# Fitting a nanobody to a LexA family protein

A tryptophan sits in a loop of a LexA family protein from Tepidiforma, offering a broad ring to any partner. That protein, possibly a single domain of a larger one, is our target, and the binder is a nanobody. All structures and effects here come from prediction rather than measurement, so real binding may differ.

The target sequence: MRPLVSDLELLRAIAAHIEEHGVPPTYRELAQRVGIRHVSVAFYGTCRLIDRGWVRMAWFARSRAIRITDAGRAALDSATPAEVTA

The starting nanobody: EVQLVESGGGLVQPGGSLRLSCTASGMTSDEYVIGWYRQAPGNQRELAATIMSFGLTIYADSVKGRFTISRDKNTVYLQMNSLKPEDTAVYYCHLFDLGGGPDDRQYWGQGTQVTVSS

A model of the two together, with the target as the first chain:
């Protein structure tokens, strides 16, 4: 059975895409990055992050509307497990 | 091009009800998410409710238990019950087109005013 993509895993994927490409991912790019088959499931996962206050949607953006909040940044900086430190 | 047609806003007293509708057209696929955002004066536009193609719904905490989103094909309804003055806002139909090309796109309706006041 494939484990669910956690909220933290999804947040890390968004942050990694921004670092790599200089722009937020589309929901399709996010789905592909974390191995989610259906794009709407990646959208639902992002809505969970919005509900947690880790991400917001920039309503003024026509596309690539995902933005990481200060709380999301704090969660990334303090995250365990610490398998990625260097 | 995607077009969103909204209706159903108005003035109601606290405790009253309104039903908003939004009909979407011009989509090139069935991979989209449609819902409602609202913007009160001086505030940022924020999610009220959205519904996914497979029927899963998401509500803002401030409207849970009072608002119900439903979908019939390309028309989405927001039933708003037990309305409070805090619900006063412009309500925008919103569509994410998740199946078109390499970019997702957002589309917004013109907005409909909901005013809850005695």

Numbering runs sequentially along each chain, without an antibody scheme. Each trial changes the current lead, the best design so far, and is compared with it.

## The CDR2 and CDR3 loops

The first trial puts tyrosine in place of Leu56 in the binder's CDR2. The starting design has no reliable placement on the target, so the leucine has no contacts to report. Predicted binding worsens. The variant's position is also uncertain, leaving no structural explanation.

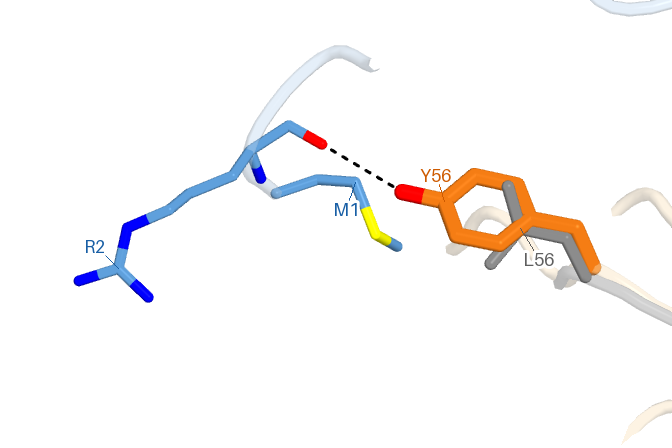
Tyrosine in place of Leu56, with the old binder laid onto the new pose, showing the old side chain in gray, the new in orange and the target's Met1 and Arg2 in blue. Each close-up shows one of several predicted models, with close polar atoms joined by dashes; the text follows the consensus of the predictions, so the two can differ.

Next comes valine in place of Leu98 in CDR3, again without known contacts. The change is predicted to neither help nor hurt. The binder remains unsettled with this smaller hydrophobic side chain, and leucine stays.

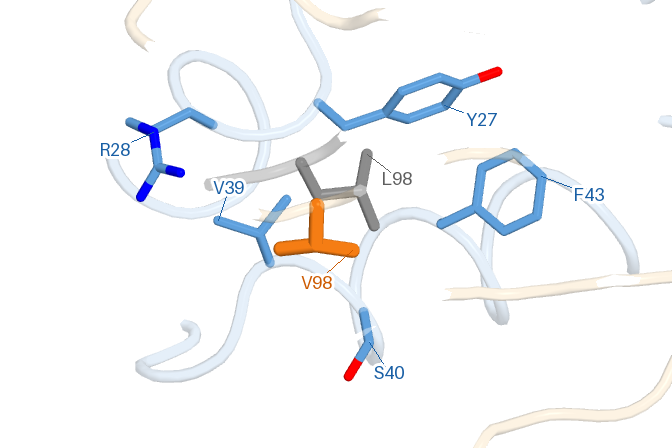
Valine in place of Leu98, with the target's Tyr27, Val39 and Phe43.

Further along CDR3, lysine in place of Gln106 adds a positive charge where no partners can yet be assigned. This is a predicted setback. Neither design docks convincingly, so the cause is unclear.

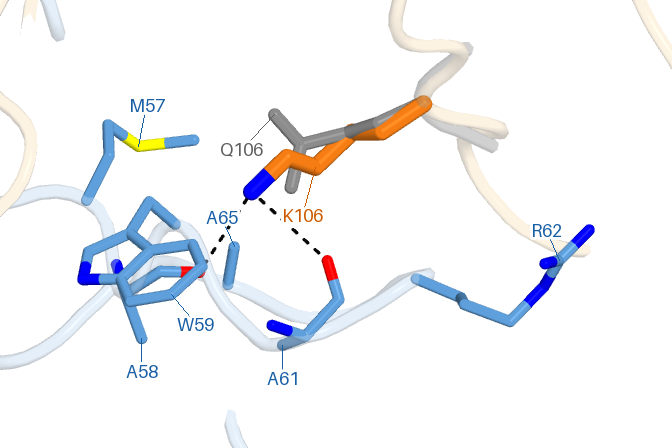
Lysine in place of Gln106, with the target's Met57, Trp59 and Arg62.

Alanine in place of Gly100 arrives together with lysine in place of Arg105, both at CDR3 positions with undefined contacts. The pair is expected to leave binding about where it was. No dependable pose emerges, and neither change is kept.

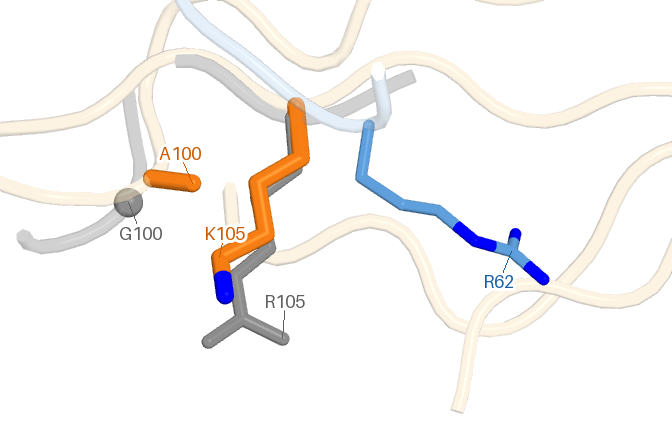
Lysine in place of Arg105 and alanine in place of Gly100, with the target's Arg62.

Leucine in place of Asp104 removes a negative charge from the same unplaced loop. Modelled binding weakens. The pose is still too doubtful to say why, and the starting design remains the current lead.

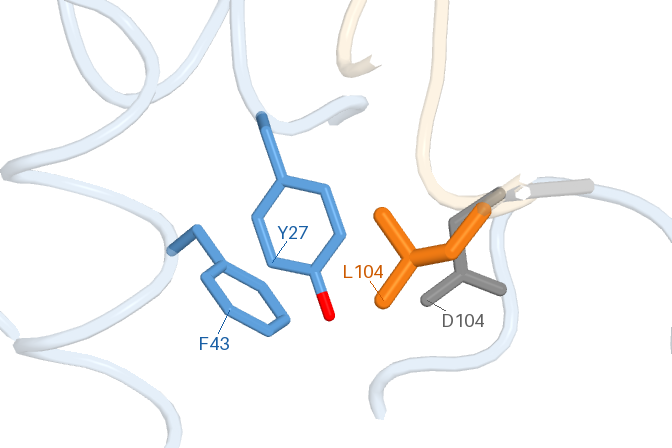
Leucine in place of Asp104, with the old binder laid onto the new pose and the target's Tyr27 and Phe43 drawn.

The next trial combines phenylalanine in place of Leu98 with glutamate in place of Asp104, neither of which has established partners. The pair is predicted to help, and both changes enter the current lead.

The binder now has a credible pose. Its Phe98 nestles against the target's Tyr27, Val39, Ser40 and Phe43, while its backbone hydrogen bonds to the target's Arg28. The binder's Glu104 lies against the target's Thr26 and Tyr27 and hydrogen bonds to the backbone of Tyr27 and Arg28. A ring plausibly suits the largely hydrophobic patch, and a longer acid may reach backbone NH groups more easily, but the credit cannot be divided.

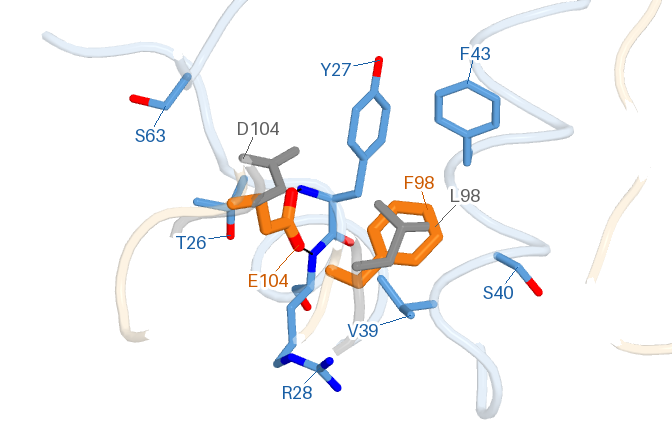
Phenylalanine in place of Leu98 and glutamate in place of Asp104, with the target's Thr26, Tyr27, Arg28, Val39 and Phe43.

Glutamine in place of Phe98 exchanges the ring that touches the target's Tyr27, Val39, Ser40 and Phe43 for a polar amide. This is a setback for predicted binding. Glutamine packs against only Val39, and the binder's Glu31 loses its salt bridge to the target's Arg28. The ring probably both covers the patch and steadies nearby contacts, so it stays.

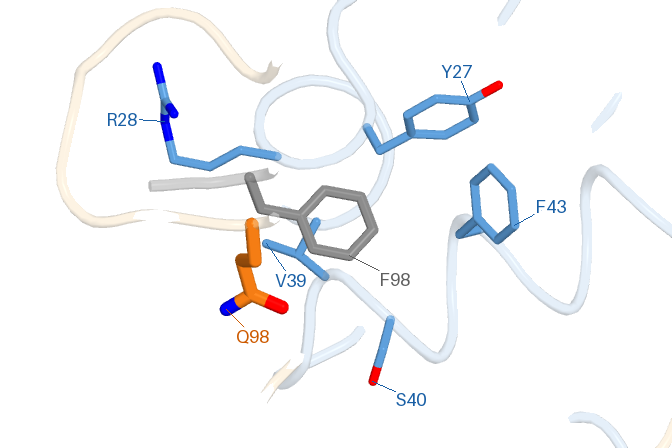
Glutamine in place of Phe98, with the target's Tyr27, Arg28, Val39 and Phe43.

## The target's helices around Ser40 and Arg28

In CDR2, the binder's Met52 rests against the target's Ser40 and Tyr44. Aspartate in place of Met52 is predicted to make a far better binder and joins the current lead.

The aspartate keeps both contacts, hydrogen bonds to Ser40 and uses its backbone to bond with Tyr44. The binder's Val33 and Thr50 also settle against Tyr44, and its Phe54 meets the target's His38, although Glu104 stops packing against the target's Tyr27. A short acid likely satisfies the serine hydroxyl while letting the surfaces draw closer.

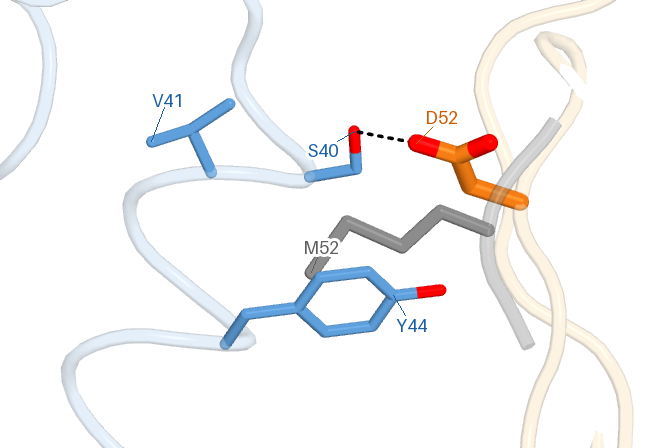
Aspartate in place of Met52, with the target's Ser40, Val41 and Tyr44.

Threonine in place of Val33 comes with glutamate in place of Phe98. The valine, in CDR1, touches the target's Phe43 and Tyr44, while the phenylalanine covers the patch around Tyr27 and Val39. Computed binding worsens sharply, and both changes are dropped.

Thr33 only grazes the target's Ser40, and Glu98 makes just a backbone hydrogen bond to Arg28. The binder's Glu31 and Gly99 lose their bonds to that arginine, and its Ile58 leaves the target's Cys47. New packing by the binder's Phe96 and Glu104 does not compensate. Polar groups probably suit these hydrophobic surfaces poorly, though the share of each change is unknown.

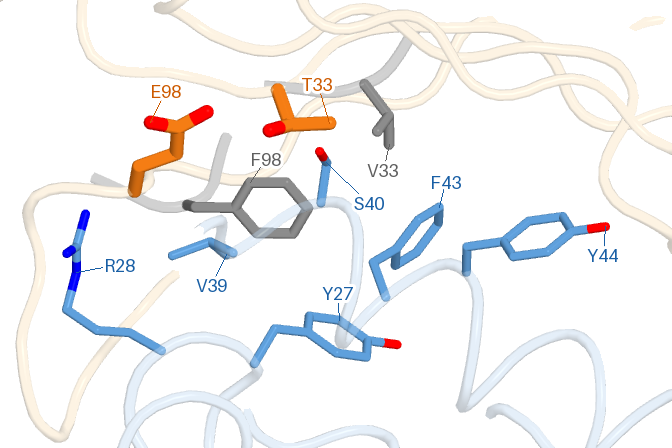
Glutamate in place of Phe98 and threonine in place of Val33, with the target's Tyr27, Arg28, Phe43 and Tyr44.

The binder's Gly100 makes only glancing contact with the target's Arg28. Tyrosine in place of Gly100 is predicted to help and is carried forward. Yet the tyrosine also just brushes Arg28, and the binder's Asp52 stops packing against the target's Tyr44. The contacts do not explain the gain, although replacing a flexible glycine might steady the loop.

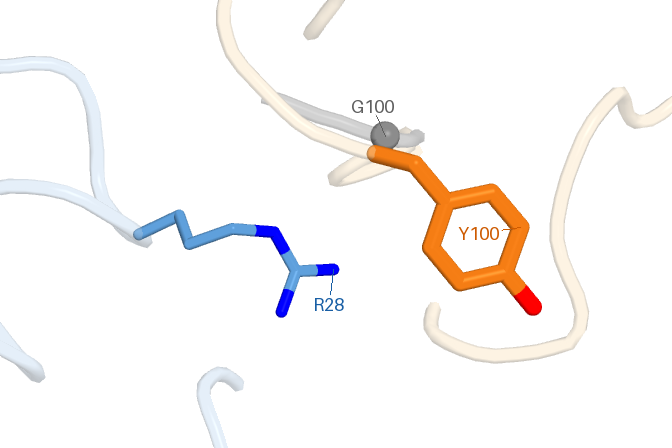
Tyrosine in place of Gly100, with the target's Arg28.

## The polar contacts of CDR1 and CDR3

Methionine in place of Glu31 is paired with isoleucine in place of Glu104. The binder's Glu31 forms a salt bridge with the target's Arg28, and both packs against Val39 and bonds to its backbone. Glu104 now touches the target's Thr26 and Ser63 and bonds to the backbone of Tyr27 and Arg64.

The pair is a large predicted setback and is discarded. The binder no longer has a trustworthy pose. Neither replacement can reproduce a carboxylate's bonds, which suggests that at least one glutamate helps fix the binder's position.

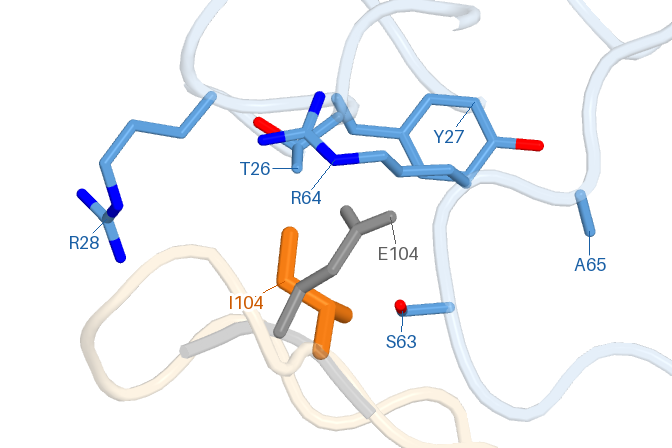
Isoleucine in place of Glu104, with the target's Thr26, Tyr27, Ser63 and Arg64.

Another trial brings tryptophan in place of Phe54 and lysine in place of Gln106. The phenylalanine leans on the target's His38. The glutamine lies against the target's Met57, hydrogen bonds to the backbone of Ala58 and Ala61, and pairs backbone to backbone with Arg62. The result is expected to be a much poorer binder, and the current lead stands.

Trp54 still touches His38. Lys106 keeps the bonds to Ala61 and Arg62 and packs against the latter, but loses Met57 and Ala58. The binder's Thr50, Ile58 and His94 lose packing too, while its Val33 gains the target's Ser40. A positive charge beside Arg62 may be unwelcome. That fits the earlier result for lysine alone, though that trial had no reliable pose and tryptophan may contribute here.

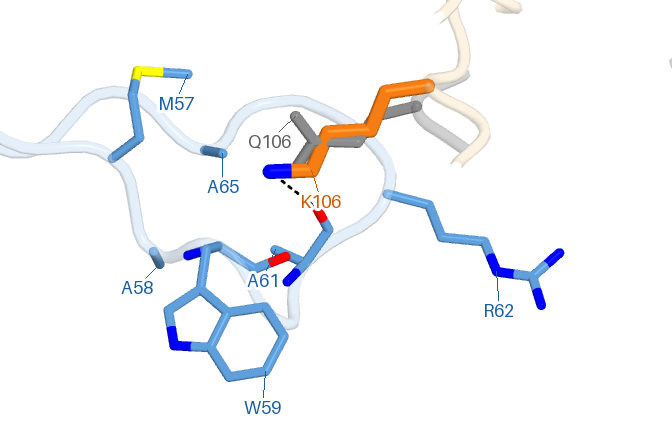
Lysine in place of Gln106, with the target's Met57, Ala58, Ala61 and Arg62.

## CDR2 along the target's Tyr44

The binder's Leu56 packs against the target's Tyr44 and hydrogen bonds to it through its backbone. With phenylalanine in place of Leu56, predicted binding holds. The backbone bond survives, and the packing lost here is perhaps offset by the binder's Asp52 touching Tyr44 again. Leucine stays.

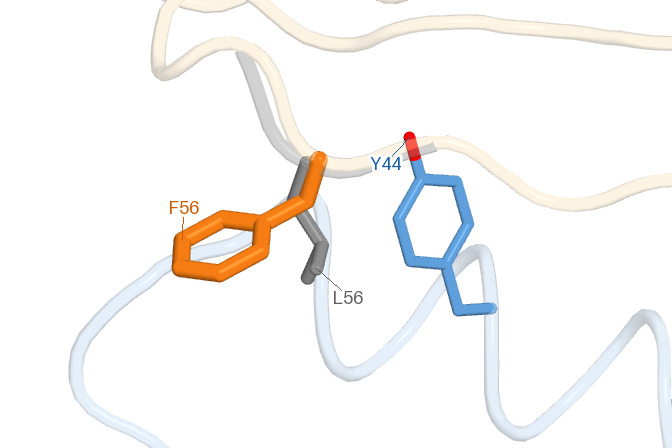
Phenylalanine in place of Leu56, with the target's Tyr44.

Glutamate in place of Asp52 lengthens an acid that touches and hydrogen bonds to the target's Ser40, with its backbone bonded to Tyr44. The change hurts modelled binding and is not kept. Glutamate packs against both residues and retains the backbone bond, but loses the bond to Ser40. Methionine lacked that bond too, so aspartate's short reach probably matters as well as its charge.

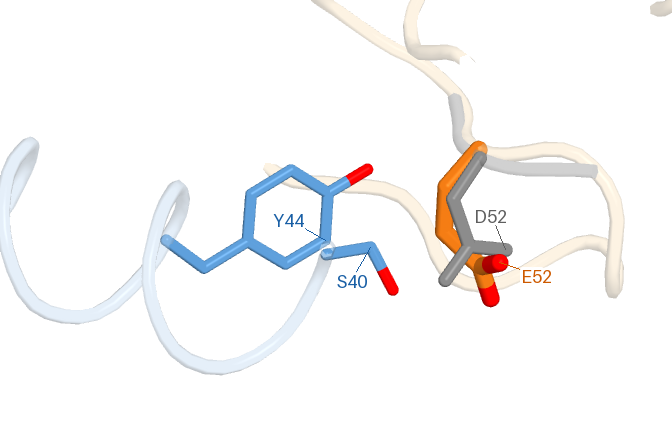
Glutamate in place of Asp52, with the target's Ser40 and Tyr44.

Isoleucine in place of Leu56 reshapes the side chain resting on the target's Tyr44. It is a neutral change in the prediction, so leucine remains. Both packing and backbone bond persist, and the binder's Asp52 again touches Tyr44. In this pose, the position seems to tolerate several hydrophobic shapes.

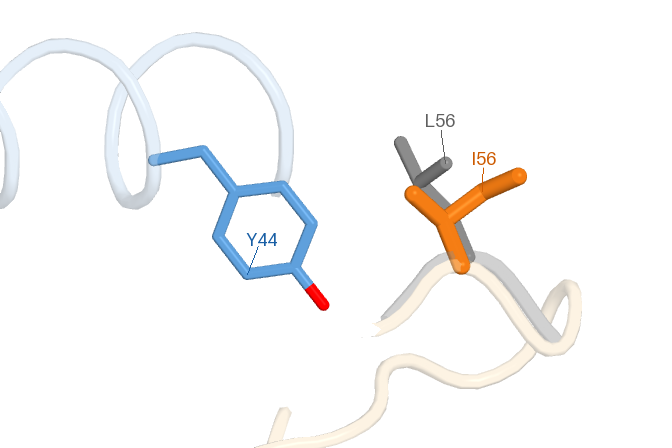
Isoleucine in place of Leu56, with the target's Tyr44.

Next door, Thr57 hardly reaches the target's Tyr44. Serine in place of Thr57 is expected to leave binding essentially unchanged. Its contact is equally faint, so the missing methyl group probably does little at the interface. Threonine is retained.

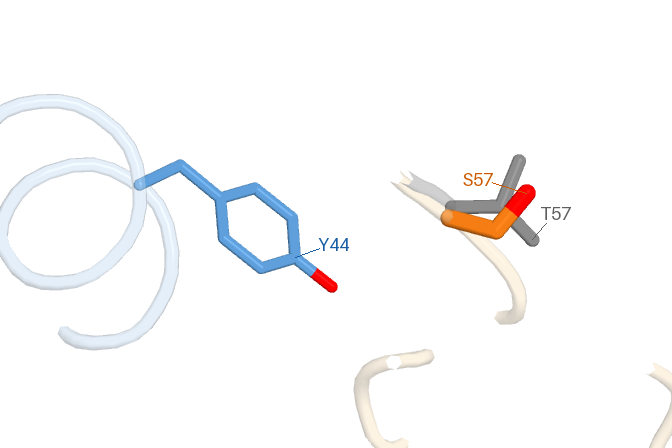
Serine in place of Thr57, with the target's Tyr44.

## CDR3 beside the target's arginines

Aspartate in place of Tyr100 is combined with isoleucine in place of Arg105. The tyrosine skims the target's Arg28, while the binder's arginine packs against the target's Arg62 despite their like charges. Predicted binding worsens greatly, and neither change is kept.

Asp100 only brushes Arg28, forming no salt bridge, and Ile105 scarcely reaches Arg62. Lost packing or an altered loop shape may outweigh any relief from repulsion, but the trial cannot separate the two changes.

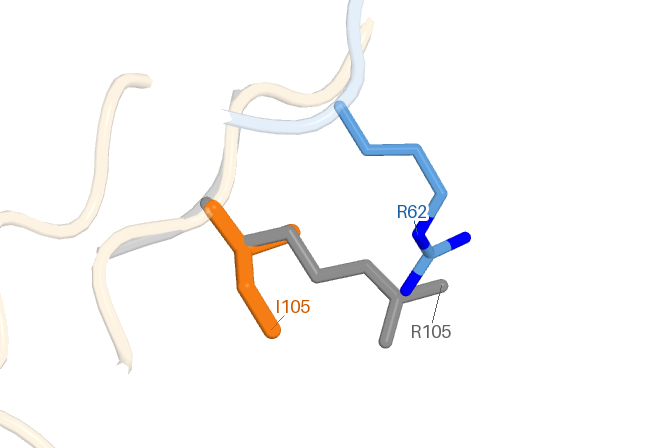
Isoleucine in place of Arg105, with the target's Arg62.

Tryptophan in place of Tyr100 enlarges the ring at the edge of the target's Arg28. It is predicted to neither help nor hurt, and tyrosine stays. Contact remains marginal, so whatever the tyrosine contributes, another aromatic side chain seems able to supply.

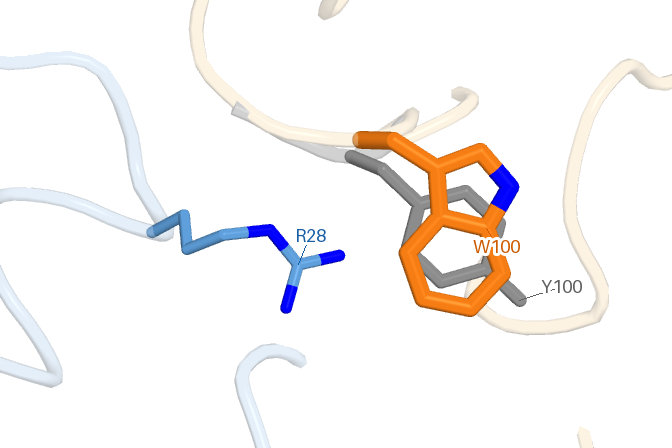
Tryptophan in place of Tyr100, with the target's Arg28.

## The whole interface

The best design carries aspartate in place of Met52, phenylalanine in place of Leu98, tyrosine in place of Gly100 and glutamate in place of Asp104. It is predicted to bind far better than the start, with a confidently modelled interface.

Its sequence: EVQLVESGGGLVQPGGSLRLSCTASGMTSDEYVIGWYRQAPGNQRELAATIDSFGLTIYADSVKGRFTISRDKNTVYLQMNSLKPEDTAVYYCHLFDFGYGPDERQYWGQGTQVTVSS

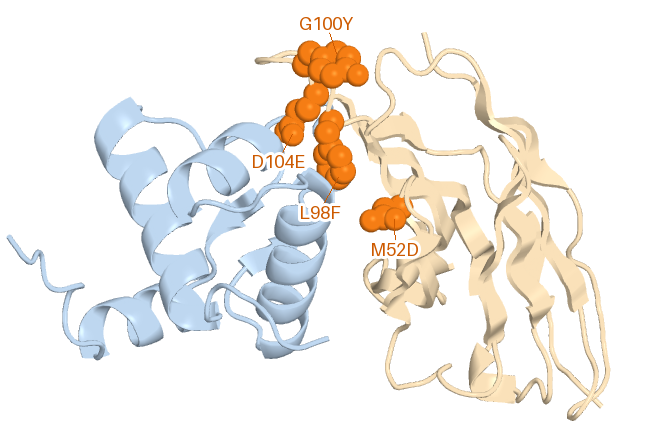
The final complex, with the target in pale blue, the binder in pale orange and side chains that differ from the start as orange spheres.

The predictions favor hydrophobic cover for the target's Tyr27, Val39, Phe43 and Tyr44, with an aromatic ring at binder position 98 supported by Val33, Phe96 and Ile58. The target's Met57 and its exposed loop tryptophan, Trp59, meet the binder's Tyr37, Arg45, His94 and Trp108, positions the trials leave untested.

Around that packing, the predictions favor precisely placed polar groups on the binder: a short aspartate at 52 for the target's Ser40, glutamate at 31 for its Arg28, and glutamate at 104 and glutamine at 106 for its backbone. Position 100 accepts tyrosine or tryptophan, 56 takes several hydrophobic residues, and 57 takes threonine or serine.

They argue against a polar residue at 98, a longer side chain at 52 and lysine at 106. On the weaker evidence of paired changes, they also favor keeping Val33, both glutamates and Arg105, even though that arginine sits beside a like charge on the target.